# Designing a nanobody against SdpR

The target was the transcriptional repressor SdpR: MNDVFKALSDPTRRKILELLKQREMSAGEIASYFQISKPSISHHLAILKSCELVIDQREGQSIIYRLNMTVFQEAVKWIFDFCRKEEASHESEDAAFDSDVGPSDPTLR

The starting binder was a nanobody of 125 residues: QVQLQESGGGLVQAGGSLRLSCAASGHTDSLPGMGWFRQAPGKEREFVGAILLLEGSTSYADSVKDRFTISRDNAKNTVYLEMNNLKPEDTAVYYCAAARPGTTDRTDPSKYDYWGQGTQVTVSS

Computed backbone of the complex, before any changes:
């Protein structure tokens, strides 16, 4: 979970995720897009799998990787919520204590 | 299906330069990269260089390293081979090629599924 952002910090892993957005692939297919070795790609895939950003599935004699959209969407949601500025629509906590305060800055993030 | 068309070949004097183009058409969206090969009369097809289209990474045969440069224009689905300081031994038919995903041996012509018709490069001494 906390390792999702560590996984996303590597540019190779981000490009692997971009490829898997287009379609599911084997490690060999993914490796054919990069100059680095297939064992290095498999290492990156193991990292992505360990934080559940990708899932693997055996199909015949091959292992096929695809995005786990749930985990990816959760990470994106956290970034979006982190960047939102506070607004009046978060009323349950701020409204109870801020009734006497003048207009606060409701800028999102 | 992918179709490849080379252009830009011709006759040039030793020490000169040429720029070859390879235009790709058809289902090009999933191609990992493209390669350049050449074949002199009576010889086998020889690897010249390749480019990976995702990152623009290039690799070259030792015989052309430092003289040849591969570049791309992804908006035009075109790859270029800029050949400088040409030598008579560079005389050959030059082919561009592409493979479907799954192979990482970019130097083996048997791993390429799509080939252009070739363009002749002749370097006179």
């Amino acid at each position: 979970m906390n390792d999702v952002f560590k996984a996303l910090s590597d540019p190779t892993r981000r490009k692997i995720l971009e490829l898997l957005k287009q379609r599911e692939m084997s490690a060999g297919e993914i490796a054919s897009y990069f100059q680095i070795s297939k064992p290095s790609i498999s290492h990156h895939l193991a990292i992505l799998k360990s934080c559940e950003l990708v899932i693997d599935q055996r199909e015949g004699q091959s292992i096929i990787y695809r995005l786990n959209m749930t985990v990816f969407q959760e990470a994106v949601k956290w970034i979006f919520d982190f960047c939102r500025k506070e607004e009046a629509s978060h009323e349950s906590e701020d409204a109870a204590f801020d009734s006497d305060v003048g207009p606060s800055d409701p800028t999102l993030r | 299906q992918v179709q490849l068309q080379e252009s830009g070949g011709g006759l040039v004097q030793a020490g000169g330069s040429l720029r070859l183009s390879c235009a790709a058409s058809g289902h090009t969206d999933s191609l990992p990269g493209m390669g350049w090969f050449r074949q002199a009369p009576g010889k086998e097809r020889e690897f010249v260089g390749a480019i990976l289209l995702l990152e623009g990474s290039t690799s070259y045969a030792d015989s052309v390293k430092d003289r040849f440069t591969i570049s791309r224009d992804n908006a035009k689905n075109t790859v270029y081979l800029e050949m400088n300081n040409l030598k008579p031994e560079d005389t050959a038919v030059y082919y561009c090629a592409a493979a479907r995903p799954g192979t990482t041996d970019r130097t083996d012509p048997s791993k390429y599924d799509y080939w252009g018709q070739g363009t002749q490069v002749t370097v006179s001494s």

The site comprised the target's helical residues K15, E18, L19, Q22, G28, E29, A31, S32 and Y33, and its loop residues R23, F34 and Q35. Numbering is sequential along each chain, not by an antibody scheme. All structures and binding effects here are model predictions, not experimental findings.

Each round altered the parent sequence, the best design up to that point. Substitutions always refer to the binder.

## The loops around target Y33

Round 1 introduced D29E+S30I+S57H. In CDR1, D29 had no steady contact and S30 made a backbone hydrogen bond to target Y33; in CDR2, S57 packed against and hydrogen-bonded to target Q35. The substitutions rendered the binder more potent in the prediction, and all were carried forward. Binder E29 formed a salt bridge with target R23, plausibly through its longer reach. I30 packed against and made backbone hydrogen bonds to target Q22 and Y33. H57 preserved the Q35 contacts, while binder T104 lost its packing on target A31. No single substitution could be credited.

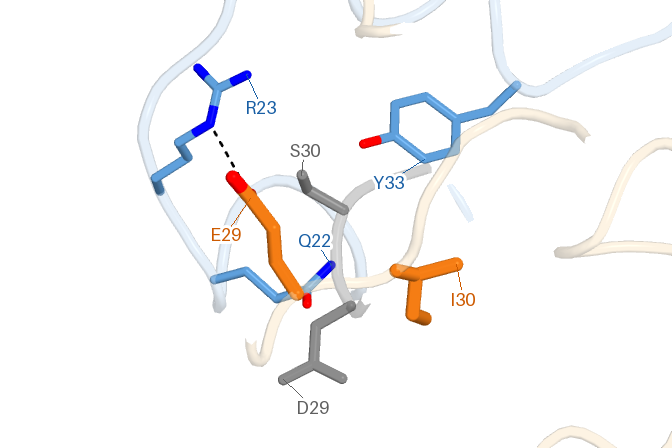
S30I and D29E near target Q22, R23 and Y33, with old side chains gray, new ones orange and target residues blue. Only one of the repeated predictions is pictured each time, with dashes for its possible hydrogen bonds; the text goes by what most predictions agree on, which may be fewer bonds.

Round 2 tested E29S+L52I+G102F. Binder E29 paired with target R23, L52 in CDR2 lay against target F34 and Q35, and the backbone of G102 in CDR3 bonded to target S32. Predicted affinity was greatly diminished. No reliable pose emerged. Serine cannot form a salt bridge, and a phenyl ring may not have fitted in place of glycine.

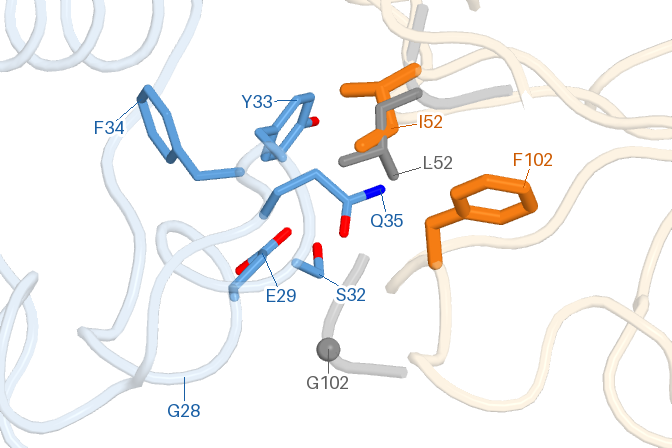
L52I and G102F with target G28, E29 and S32 through Q35.

Round 3 combined L31I+P32A+T103N. In CDR1, L31 grazed target Y33 and P32 packed against target S32 and Y33; T103 in CDR3 brushed S32. Modelled engagement of the target waned sharply. The binder could not be placed with confidence, leaving the cause unresolved.

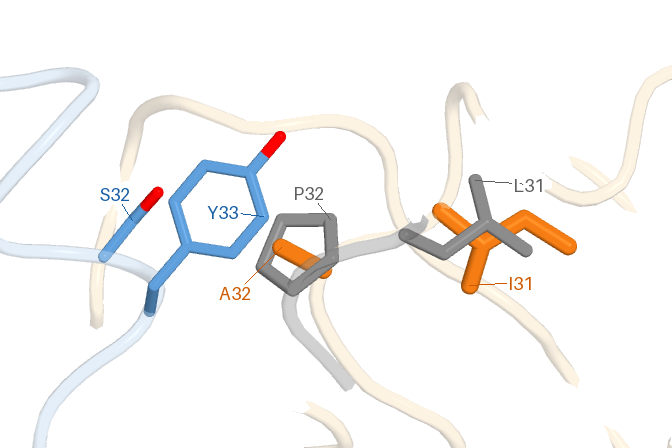
P32A and L31I beside target S32 and Y33.

Round 4 isolated L31I, at the position grazing target Y33. Swapping it in left a predicted binder about as good as before, and the parent sequence stood. Isoleucine touched Y33 just as lightly, suggesting that the previous loss had required P32A, T103N or both.

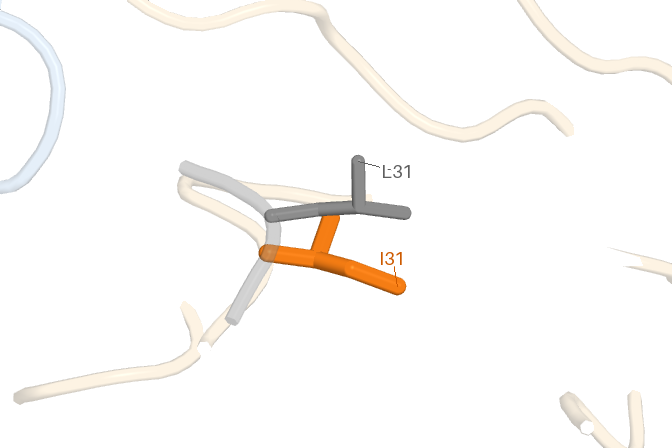
L31I, with no target residue close enough to be drawn.

Round 5 made L52F+P101F. L52 rested on target F34 and Q35, and P101 in CDR3 on target E29 and Y33. Computed binding was far down against the parent sequence. The model found no convincing arrangement; either ring might have crowded the interface, and replacing proline might have loosened CDR3.

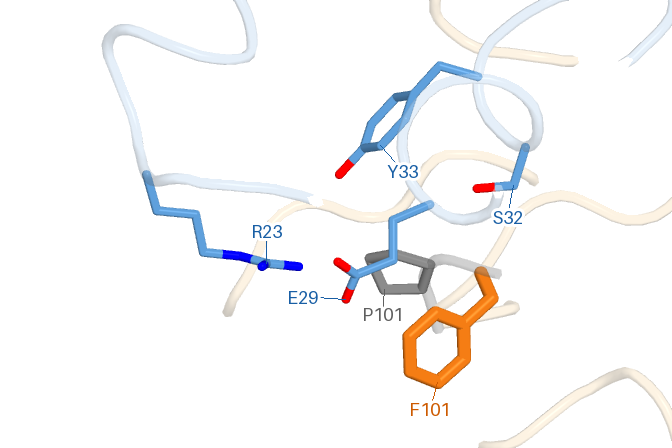
P101F laid onto the parent's pose, near target R23, E29, S32 and Y33.

Round 6 paired L31Y+R106Y. L31 had little contact with target Y33, while R106 in CDR3 now hydrogen-bonded to the backbone of target S32. The pair rendered the binder much less potent in the model. Its position was uncertain. Arginine is a long, flexible donor suited to backbone carbonyls, a role tyrosine may not have reproduced, though added bulk at 31 could also have mattered.

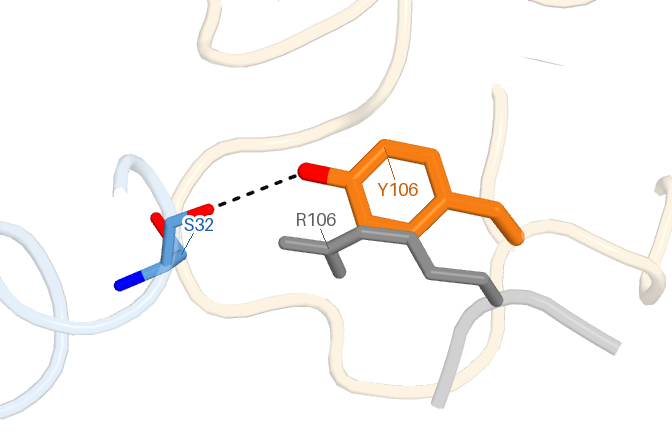
R106Y near target S32.

Round 7 tried T28A+P32T. T28 in CDR1 only skimmed target Q22, whereas P32 sat against target S32 and Y33. Expected affinity fell far below that of the parent sequence. No dependable complex resulted. Given its closer contact, the proline seemed the likelier loss.

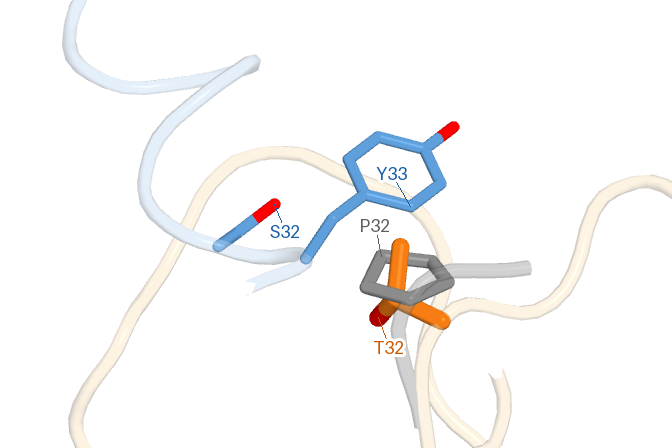
P32T beside target S32 and Y33.

## CDR2 and the surface around target F34

Round 8 introduced I30K+L52A. I30 packed against and hydrogen-bonded to target Q22 and Y33, and L52 covered target F34 and Q35. Predicted engagement weakened greatly. The pose was unresolved. Alanine offered less nonpolar surface to F34, and lysine may have brought positive charge too near target R23.

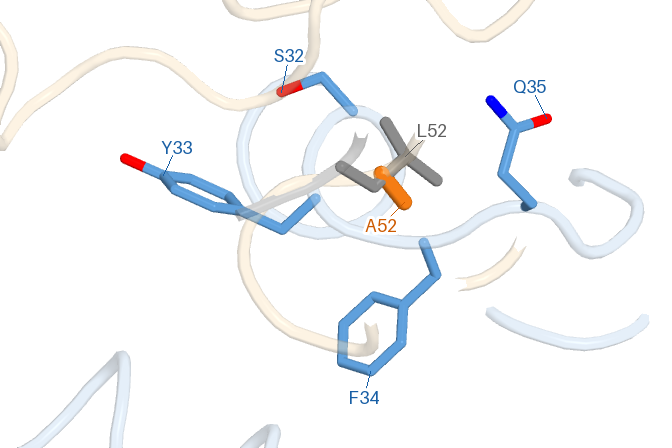
L52A with target S32, Y33, F34 and Q35.

Round 9 tested I30S+L54F. I30 contacted target Q22 and Y33, while L54 in CDR2 nestled against target K15, L19 and F34. Swapping these in left a much weaker predicted binder. F54 kept leucine's partners, but S30 retained only the backbone bond to Y33, and the salt bridge from binder E29 to target R23 vanished. The visible damage lay in CDR1, suggesting that isoleucine had steadied that loop, although F54 could have contributed.

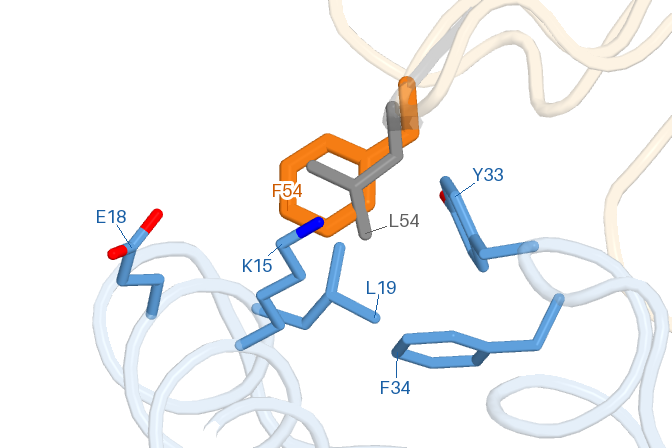
L54F among target K15, E18, L19, Y33 and F34.

Round 10 combined L54R+T103S. L54 occupied the patch formed by target K15, L19 and F34, and T103 lightly touched target S32. Modelled binding was steeply down. No trustworthy pose was obtained. Arginine was probably a poor match for a largely nonpolar patch bordered by a positive lysine.

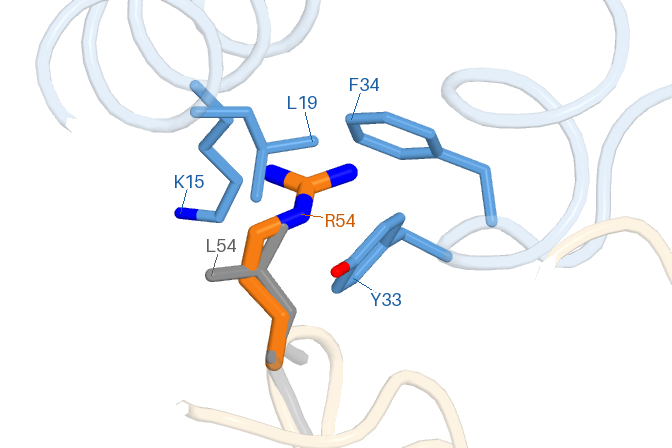
L54R laid onto the parent's pose, with target K15, L19, Y33 and F34.

Round 11 made L31H+L52H. L31 was at the edge of target Y33, and L52 pressed against target F34 and Q35. The substitutions rendered the binder far less potent in the prediction. Its placement was again doubtful. A polar ring may have suited F34 poorly, but no substitution at 52 was ever tested alone.

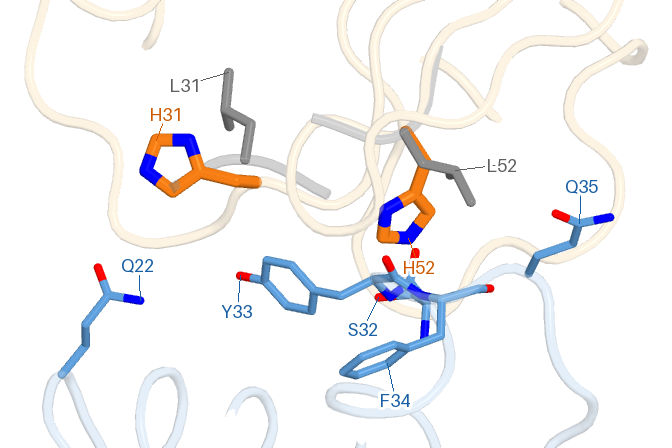
L52H and L31H laid onto the parent's pose, near target Q22 and S32 through Q35.

Round 12 tried G33N+E55V. G33 in CDR1 had no steady contact, and E55 in CDR2 packed against target K15 and F34. Predicted affinity improved, and both substitutions entered the parent sequence. N33 made no lasting contact either, and V55 packed on F34 alone. Binder L54 additionally reached target Y33 and R106 bonded to the backbone of F34, while H57 lost its hydrogen bond to target Q35. A compact nonpolar side chain may have suited F34 better than glutamate, though an indirect effect of N33 was also possible.

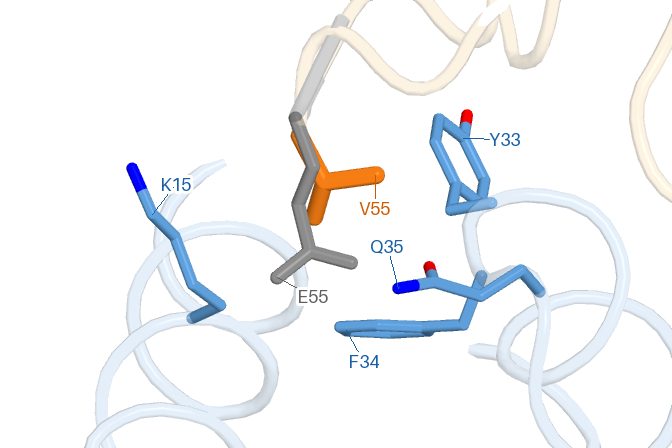
E55V with target K15, Y33, F34 and Q35.

## CDR3 and CDR1 around target S32

Round 13 made A99Q, at a CDR3 position with no steady target contact. Computed engagement intensified, and the substitution was kept. Q99 also lacked a steady partner on the target, so the contacts did not explain the gain.

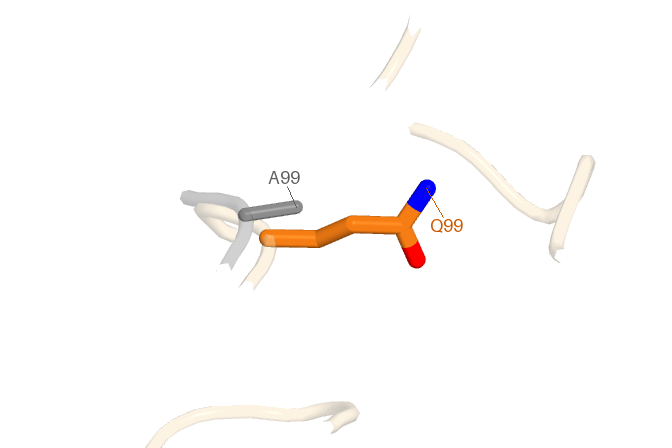
A99Q, with no target residue near enough to be shown.

Round 14 paired P32Q+R106Y. P32 lay against target S32 and Y33, and R106 bonded to the S32 backbone. Swapping them in left a far weaker binder in the model. No credible pose remained, perhaps because both loops had lost their hold around S32.

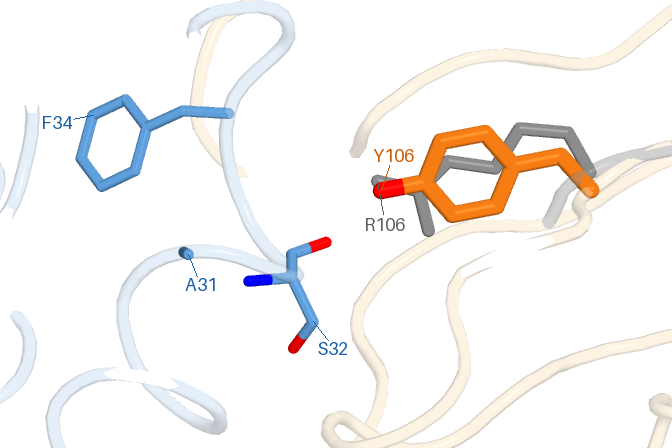
R106Y laid onto the parent's pose, near target A31, S32 and F34.

Round 15 tested L31I+P32A+R106E. L31 grazed target Y33, P32 packed on S32 and Y33, and R106 donated a hydrogen bond to the S32 backbone. Predicted binding was far down. The complex was poorly defined. Glutamate cannot normally donate that bond and alanine lacks proline's rigidity, making these likelier causes than the previously tolerated L31I.

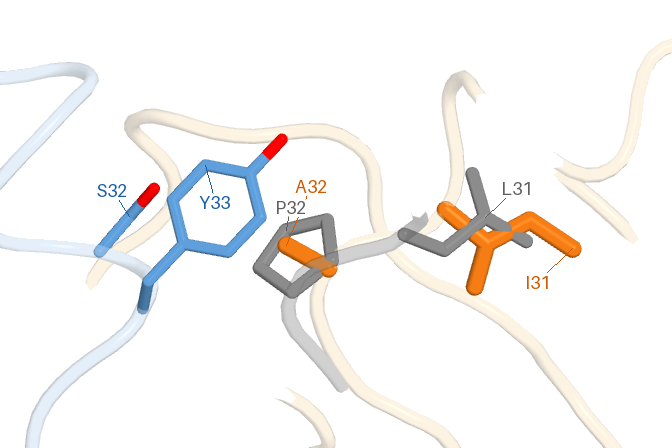
P32A and L31I laid onto the parent's pose, beside target S32 and Y33.

Round 16 combined P32V+T103V. P32 contacted target S32 and Y33, while T103 only brushed S32. The pair rendered the binder much less potent, as modelled. V103 still brushed S32, but V32 packed on Y33 alone. Binder E29 lost its packing and salt bridge with target R23, and I30 its backbone bond to target Q22, suggesting that CDR1 had shifted.

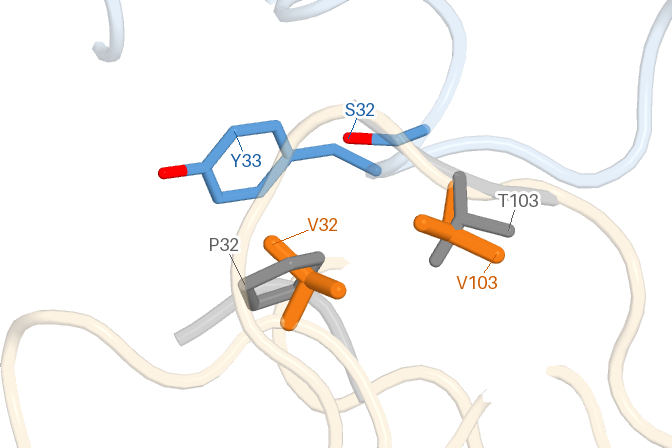
P32V and T103V near target S32 and Y33.

Round 17 isolated P32V, replacing the proline that rested on target S32 and Y33. Predicted affinity was greatly diminished. Valine again kept only Y33, and the same R23 and Q22 contacts disappeared, although binder T104 regained target A31. P32V was thus sufficient for a large loss. Proline's ring probably held CDR1 in shape, consistent with the poor predictions for every variant that replaced it.

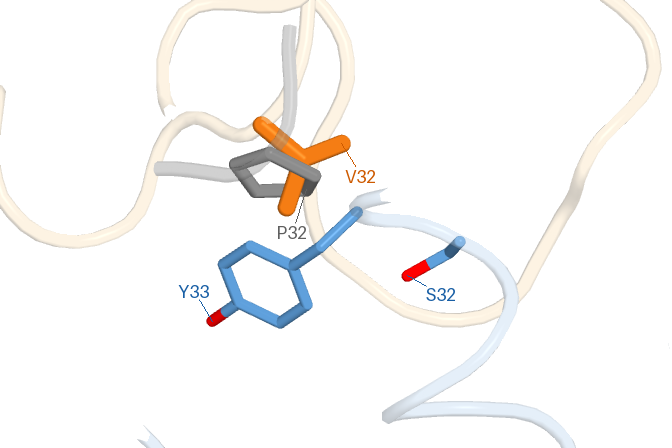
P32V beside target S32 and Y33.

## The resulting complex

The best design came from round 13 and carried D29E+S30I+G33N+E55V+S57H+A99Q: QVQLQESGGGLVQAGGSLRLSCAASGHTEILPNMGWFRQAPGKEREFVGAILLLVGHTSYADSVKDRFTISRDNAKNTVYLEMNNLKPEDTAVYYCAAQRPGTTDRTDPSKYDYWGQGTQVTVSS

It was predicted to bind far better than the starting nanobody, with moderate confidence in the modelled interface.

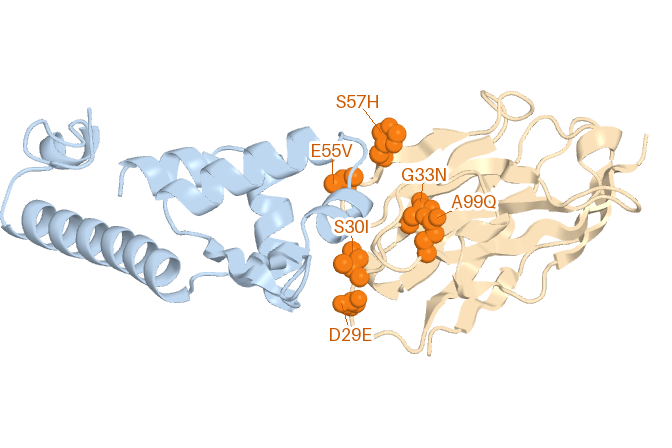
The final complex, with the target pale blue, the binder pale orange and side chains that differ from the start as orange spheres.

## What SdpR wants from a binder

In CDR1, the predictions favored glutamate at 29 to reach target R23, isoleucine at 30 against target Q22 and Y33, and, most clearly, proline at 32 against target S32 and Y33. In CDR2, they favored aliphatic side chains (L52, L54 and V55) around target F34, with L54 extending to target K15, L19 and Y33, and H57 resting on target Q35. In CDR3, the favored design kept P101 against target E29 and Y33, and used the G102 backbone and R106 to hydrogen-bond to target S32. Glutamine at 99 was preferred without a visible contact.

The predictions argued against replacing binder P32. More tentatively, since these changes came only in combinations, they disfavored altering L52 or R106, putting arginine at 54, putting serine or lysine at 30, and adding aromatic bulk at 54, 101 or 102.